Mutating a minibinder against a bacterial protein-tyrosine-phosphatase

A tryptophan in a loop is the most distinctive residue of this site on the target, a protein-tyrosine-phosphatase from Pseudomonadota. Facing it is a helical minibinder of 74 residues. All structures and binding effects described here come from a predictive model, not from experiments.

Target sequence: MTNHTINAHPHDFLPLNSQGAGLILTPCPGSKGVEPGTALVQLKAAGADAVITLMPDAEMASNAVSNLADLCSRIGLQWFHLPIEDEHAPEEEFAVAWSALRPAVHQLLDTDKRVVIHCKGGSGRTGLMAAQILVERGWSVDEATAVVKGMRPNALSLGVHQDYLARLPACLPGDSDAV

Starting binder: GRLERGIADLRYAIRRLAEYRVNNEAAARYALRIFEAAMKDEGIKASPEFRELYREFKRRYKKFRKKYKKAKKQ

The two are predicted to dock like this:
């Protein structure tokens, strides 16, 4: 743990094009020794335009980050709440939220913006969400998995996450119906 | 703007590549593809700073690749 820069919130950047678009994969702001607001400022300085929080409300409360929406607003980061229970596949609450928010997230990426994705540890649910976004953007499940695991080696280790991703190509999210 | 962001991203990629190990190979290979594509943009390609950083990234990637291949033989 001592090889990270002191006072820097760790993150990994996955570029999606040569124009600046990308995903930033990171643990929960506040969880690595940098105060949550400071961690978000650092992520914005790394080019973030938006934040996806994958922790359900109770988990956010347990980790003292129930104020993430307010912090993001004050810093000028758009905030998306897409709860996934730890060690579960995405369920109904996620499906409802993603159905509503998916067009906005992909539009950010289409306009060369950067989207932070975090859960508590920044690997499991974070890697799953990153892989889902990649698959929705035309990547094969195999390539999305390989690249996400190459960034976060512990990502996509759960069978329920792998099974969920495998189902995505058979059931496209409804973006084609949004026209 | 775009060139300045590309330079910063490439500096980041060079720093991360120095920390990568065998289990990061797919991320490293993908990063090379992204910056190789960036070099096809005439505005980015015209930048001496971007070109020098890209050559440095490729040099480091080749070294990483040799370590990866050696480790994979096990």
């Amino acid at each position: 743990m001592t090889n990270h820069t002191i006072n820097a919130h760790p993150h990994d950047f996955l570029p999606l094009n040569s124009q600046g678009a990308g995903l930033i994969l990171t643990p929960c702001p506040g969880s690595k020794g940098v105060e949550p607001g400071t961690a978000l400022v650092q992520l914005k300085a790394a080019g973030a335009d938006a934040v996806i929080t994958l922790m359900p409300d109770a988990e956010m409360a347990s980790n003292a980050v129930s104020n993430l929406a307010d912090l993001c607003s004050r810093i000028g980061l758009q905030w998306f709440h897409l709860p996934i229970e730890d060690e579960h596949a995405p369920e109904e609450e996620f499906a409802v939220a993603w159905s509503a928010l998916r067009p906005a997230v992909h539009q950010l990426l289409d306009t060369d913006k950067r989207v932070v994705i975090h859960c508590k540890g920044g690997s499991g649910r974070t890697g799953l969400m990153a892989a889902q976004i990649l698959v929705e953007r035309g990547w094969s499940v195999d390539e999305a998995t390989a690249v996400v695991k190459g960034m976060r080696p512990n990502a996509l280790s759960l069978g329920v996450h792998q099974d969920y991703l495998a189902r995505l190509p058979a059931c496209l999210p409804g973006d084609s119906d949004a026209v | 703007g775009r060139l300045e962001r590309g330079i910063a991203d490439l500096r980041y990629a060079i720093r991360r590549l120095a920390e990568y190990r065998v289990n990061n190979e797919a991320a490293a290979r993908y990063a090379l593809r992204i910056f190789e594509a960036a070099m096809k943009d005439e505005g980015i390609k015209a930048s001496p700073e971007f070109r020098e950083l890209y050559r440095e990234f490729k040099r480091r990637y080749k070294k990483f690749r040799k370590k990866y291949k050696k480790a994979k033989k096990q």

Each candidate is made from the baseline, the best design so far, and judged against it.

Binder A38, in helix 2, only grazes target S18. What does A38Q do? Predicted affinity falls sharply. The glutamine rests against S18 and binder Y12 gains a hydrogen bond to target D12, but contacts with target G20, M151 and P153 disappear. The longer side chain may nudge the binder out of position.

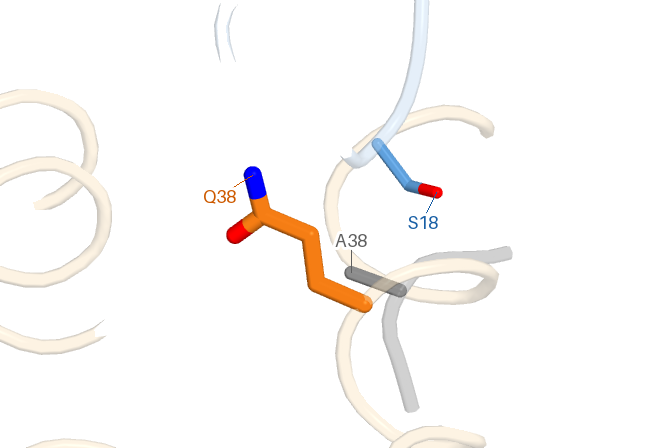
A38Q beside target S18, with the old side chain in gray, the new one in orange and target residues in blue. Dashes in these pictures mark polar contacts in a single prediction; some don't hold up in repeat predictions, and the text doesn't count them.

Binder R5, in helix 1, lies against target G20 and the like-charged R114. Binder Y30, in helix 2, touches target L14, W139 and V147 and hydrogen-bonds to the P15 backbone. How do R5D and Y30F fare together? The calculation strongly disfavors them and finds no reliable binding position. Aspartate might be expected to suit a nearby arginine, but it has little reach, and phenylalanine lacks tyrosine's hydrogen-bonding hydroxyl. Either mutation could be responsible.

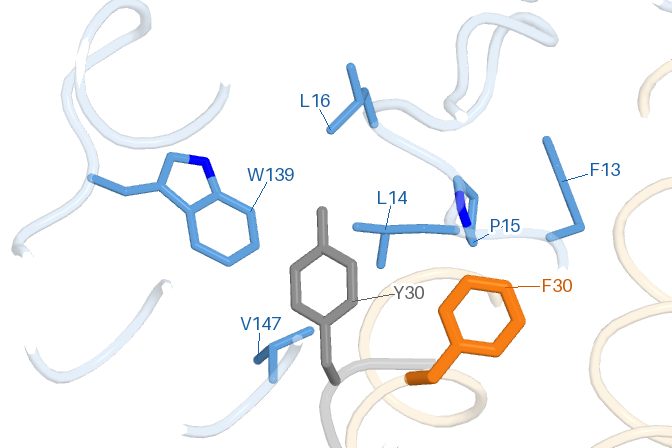
Y30F laid onto the earlier design's pose, with target F13 to L16, W139 and V147.

What if Y12L is combined with R33Q? Binder Y12, in helix 1, leans on target F13 and hydrogen-bonds to its backbone, while binder R33, in helix 2, forms a salt bridge with target E143. There is a large fall in predicted affinity, and the binder's placement becomes uncertain. Leucine cannot make that hydrogen bond and glutamine has no charge, so one or both losses probably matter.

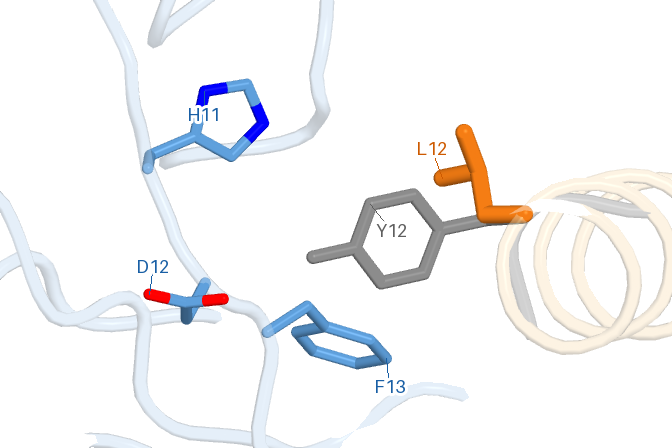
Y12L superimposed on the earlier design's pose, near target H11, D12 and F13.

Can lysine stand in for the binder arginine beside target G20 and R114, as in R5K? Although the charge is unchanged, predicted affinity falls steeply. The lysine merely brushes target Q19, G20 and D112, and binder A27 leaves target M151. This suggests that arginine's length and flat guanidinium group offer something that charge alone does not.

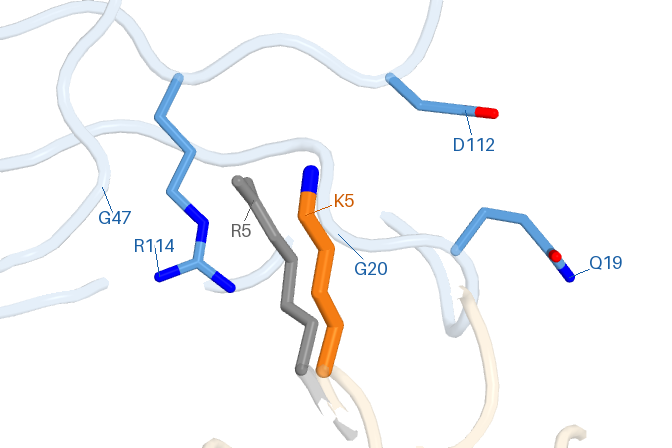
R5K among target Q19, G20, G47, D112 and R114.

Binder N23, in the loop between helices 1 and 2, touches target P153. What follows from N23Y? The candidate is disfavored by the calculation. The tyrosine meets target M151 instead, binder A27 loses that contact, and the hydrogen bond from binder N24 moves from the backbone of target G150 to that of A146. The ring seems to displace the loop, at a cost that new hydrogen bonds from helix 1 do not repay.

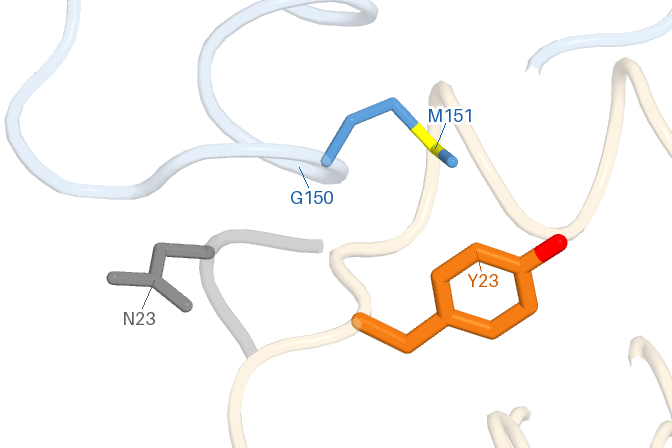
N23Y near target G150 and M151, with the old binder laid onto the new pose.

How does Y30H fare, given that the binder's tyrosine reaches target L14, W139, V147 and the P15 backbone? Predicted affinity rises, and this candidate becomes the baseline. Histidine keeps the backbone hydrogen bond and the W139 contact while giving up L14 and V147. Binder N24 settles against target G150, although some contacts elsewhere lapse. A smaller ring that still hydrogen-bonds may fit more comfortably beside the tryptophan.

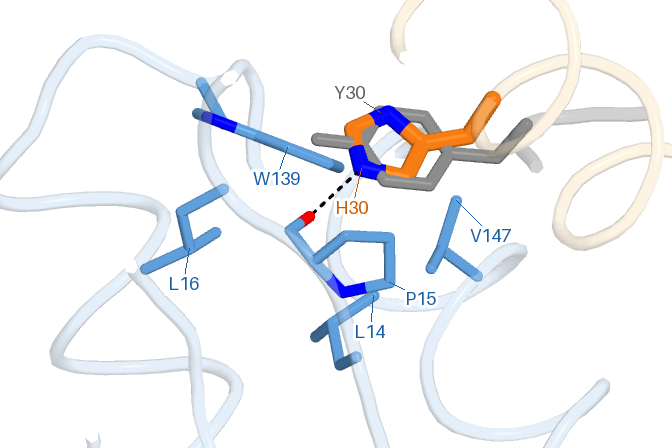
Y30H with target L14, P15, L16, W139 and V147.

In helix 1, binder R2 hydrogen-bonds to target Q19, and binder R5 lies against target R114. What comes of R2I with R5W? The calculation disfavors the pair. Isoleucine touches Q19 without the hydrogen bond, and tryptophan meets target G47. Farther off, binder N24 loses its hold on target G150, whose backbone bonds to binder R16 instead. This largely polar patch may suit hydrophobic side chains poorly, though the two effects cannot be separated.

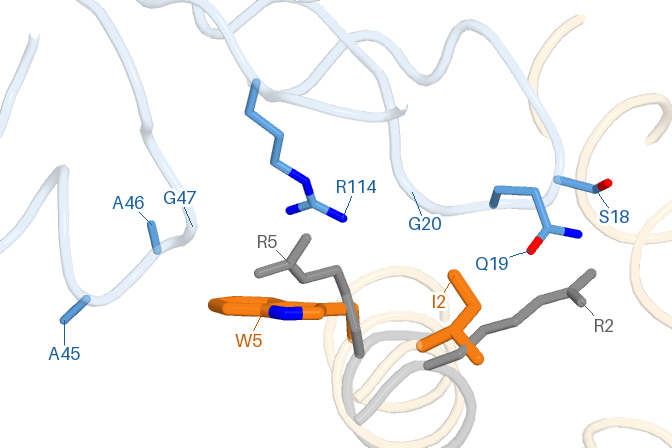
R2I and R5W, with target residues including Q19, G20, G47 and R114.

Binder I34, in helix 2, sits against target P15 and N17. What is the effect of I34Q? Predicted affinity falls. The binder adopts a different pose, in which the glutamine has no lasting contact with the target. A nonpolar side chain against the proline ring probably helps seat this helix.

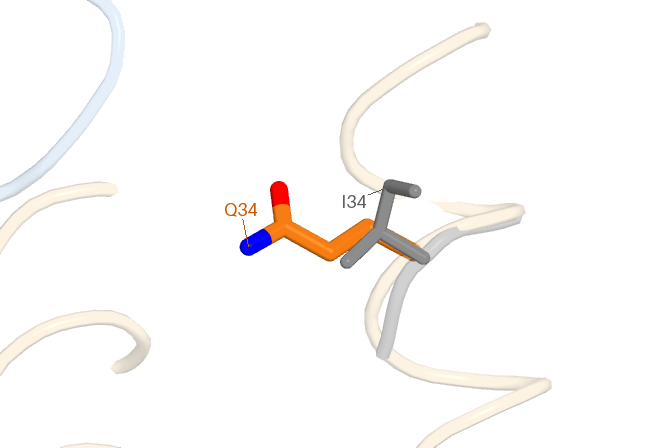
I34Q with the old binder laid onto the new pose and no target residue near enough to draw.

What happens with D9M, where the binder's helix 1 aspartate touches target F13 and forms a salt bridge with target R114? The mutation is heavily disfavored by the calculation, and no dependable pose emerges. Methionine could in principle lie against a phenylalanine but cannot pair with arginine's charge, so the salt bridge is likely an anchor.

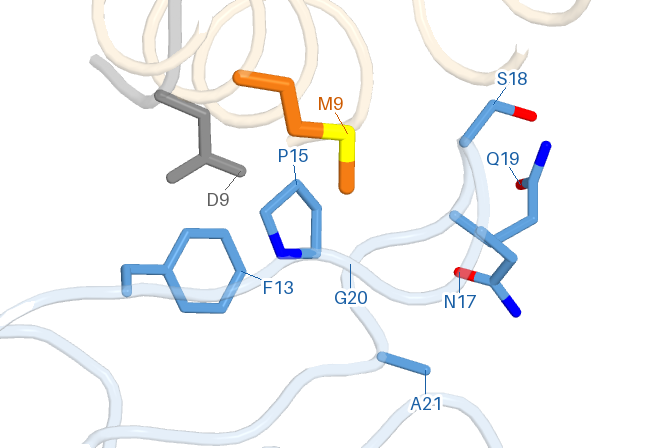
D9M with target F13, P15 and N17 to A21.

Binder R21 is a loop residue with no persistent target contact. Does R21E make a difference? Predicted affinity rises, and the mutation joins Y30H in the baseline. The glutamate makes no persistent contact either. Elsewhere, binder H30 reaches target V147 and binder R5 trades contact with target R114 for G20, while the hydrogen bond from binder R2 to target Q19 and a contact between binder Y12 and target D12 are lost. These shifts do not clearly explain the gain, which might reflect less crowding of positive charge on a very basic binder.

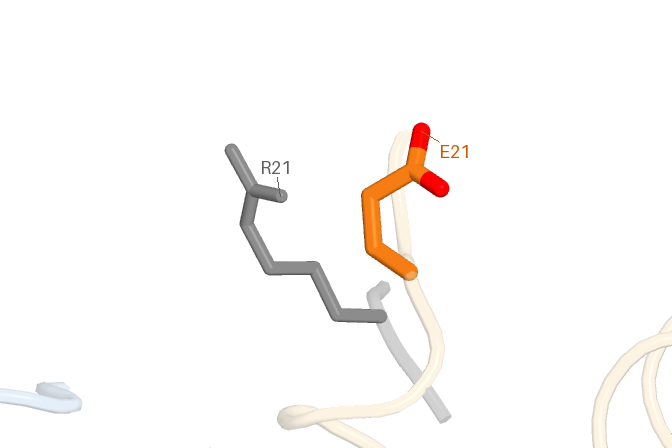
R21E, with no target residue close enough to be shown.

Binder R16, in helix 1, forms a salt bridge with target D12, and binder A26, in helix 2, nestles against target A146 and V147. Where do R16E and A26T lead? Predicted affinity falls a long way, and the binder cannot be placed with confidence. Repulsion between the new glutamate and D12 is a plausible cause, but the branched threonine may also fit poorly against the target helix.

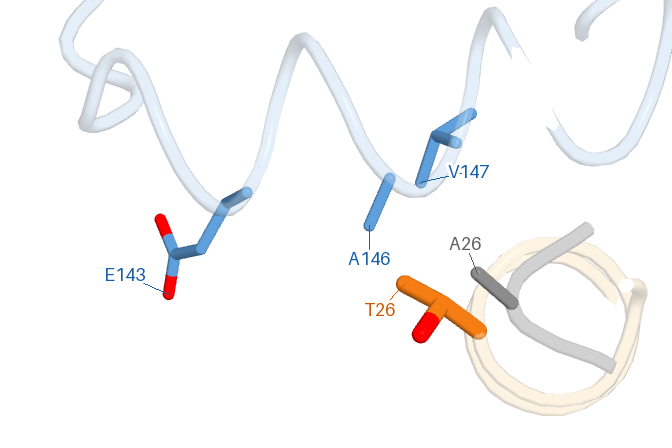
A26T beside target E143, A146 and V147.

In the baseline, binder I34 touches target P15, L16 and N17. What about its isomer, through I34L? The calculation strongly disfavors it. Leucine keeps those neighbors and adds target S18, so the contacts do not explain the result. Taken with I34Q, it suggests that isoleucine's particular shape, branched close to the backbone, matters here.

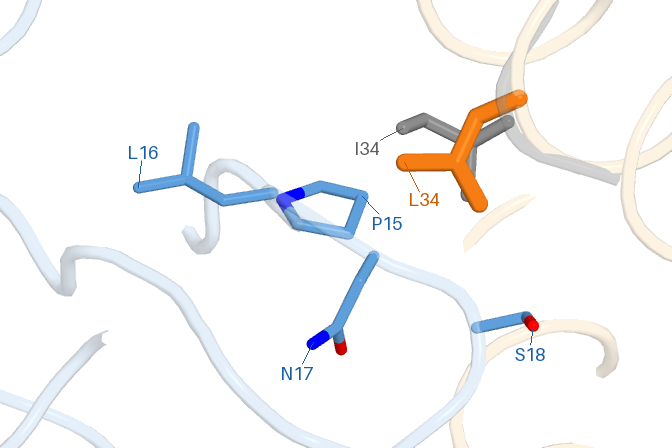
I34L against target P15, L16, N17 and S18.

Neither binder F35, in helix 2, nor binder E42, in helix 3, stays in contact with the target. How do F35Y and E42P perform? The pair is favored by the calculation, and both enter the baseline. The tyrosine now lies against target S18, while the proline makes no regular contact. The added hydroxyl may extend the interface toward the polar serine, and proline may reshape the start of helix 3, but neither mutation can be credited alone.

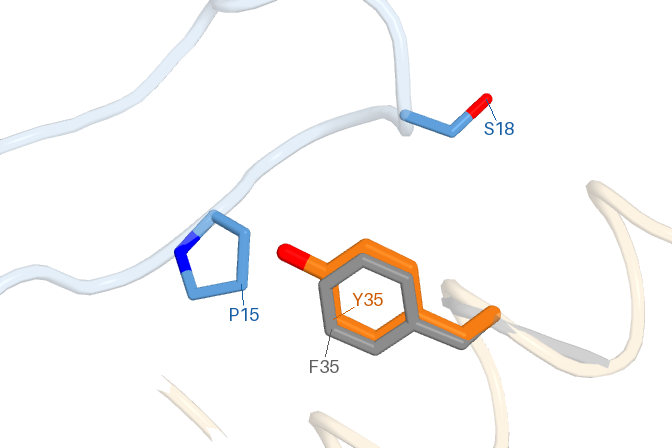
F35Y near target P15 and S18.

Binder R2 now touches target Q19 and forms a salt bridge with target D112, while binder A26 still meets target A146 and V147. What results from R2A with A26E? Predicted affinity is about level, and the baseline stays. The alanine keeps Q19 but loses the salt bridge, and the glutamate keeps only A146. Both positions appear tolerant, unless opposing effects cancel.

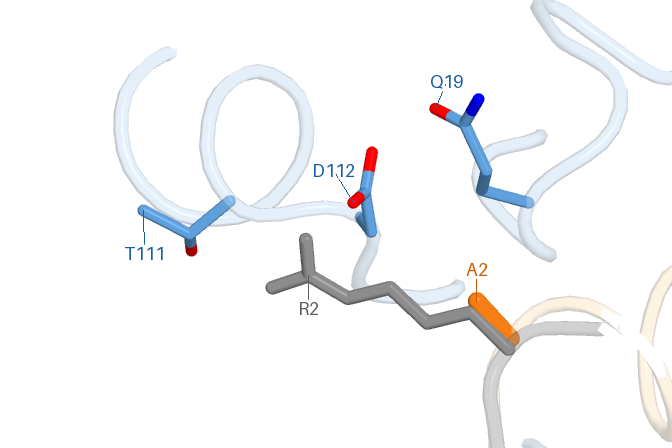
R2A with target Q19, T111 and D112.

Binder N24, in the loop, hydrogen-bonds to the backbone of target G150. What does lengthening it through N24Q do? A steep fall in predicted affinity follows, with no trustworthy pose. Glutamine carries the same amide one carbon farther out, which probably spoils the geometry of the bond or of the loop itself.

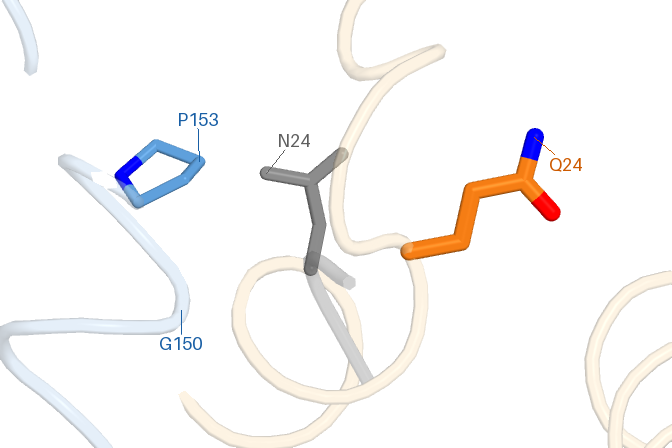
N24Q laid onto the earlier design's pose, beside target G150 and P153.

The best design carries R21E, Y30H, F35Y and E42P. Its predicted affinity is far above that of the starting binder, and its interface is modelled with confidence.

Final binder: GRLERGIADLRYAIRRLAEYEVNNEAAARHALRIYEAAMKDPGIKASPEFRELYREFKRRYKKFRKKYKKAKKQ

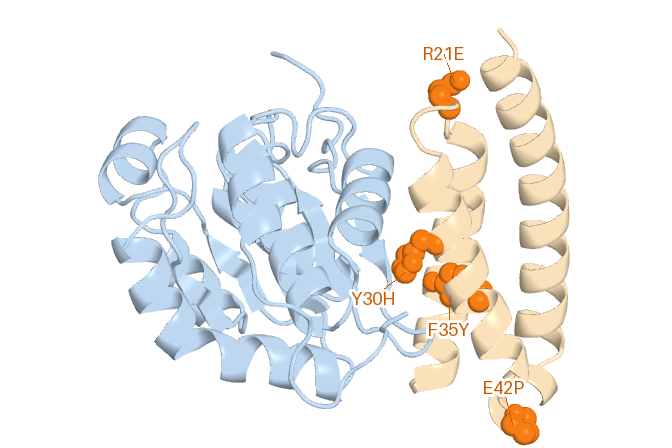
The whole final complex, with the target in pale blue, the binder in pale orange and side chains that differ from the start as orange spheres.

Against this target, the predictions favor a binder that pairs with surface charges and hydrogen-bonds to exposed backbone. On helix 1, that means an acidic D9 facing target R114 and a long R5, which in the final model bonds to the backbones of target G47 and D112. In the loop, it means the short amide of N24 at target G150. On helix 2, it means the compact polar ring of H30 by target P15 and W139, and the branched, nonpolar I34 over target P15 to N17. Support for binder Y12 at target F13, binder R16 and R33 at target D12 and E143, and binder Y35 at target S18 comes only from paired mutations.

The predictions also favor glutamate over arginine at binder position 21, and appear to leave some freedom at positions 2 and 26. They argue against added bulk at 23 and 38, and against treating similar side chains as interchangeable: R5K, N24Q and I34L each lower predicted affinity greatly.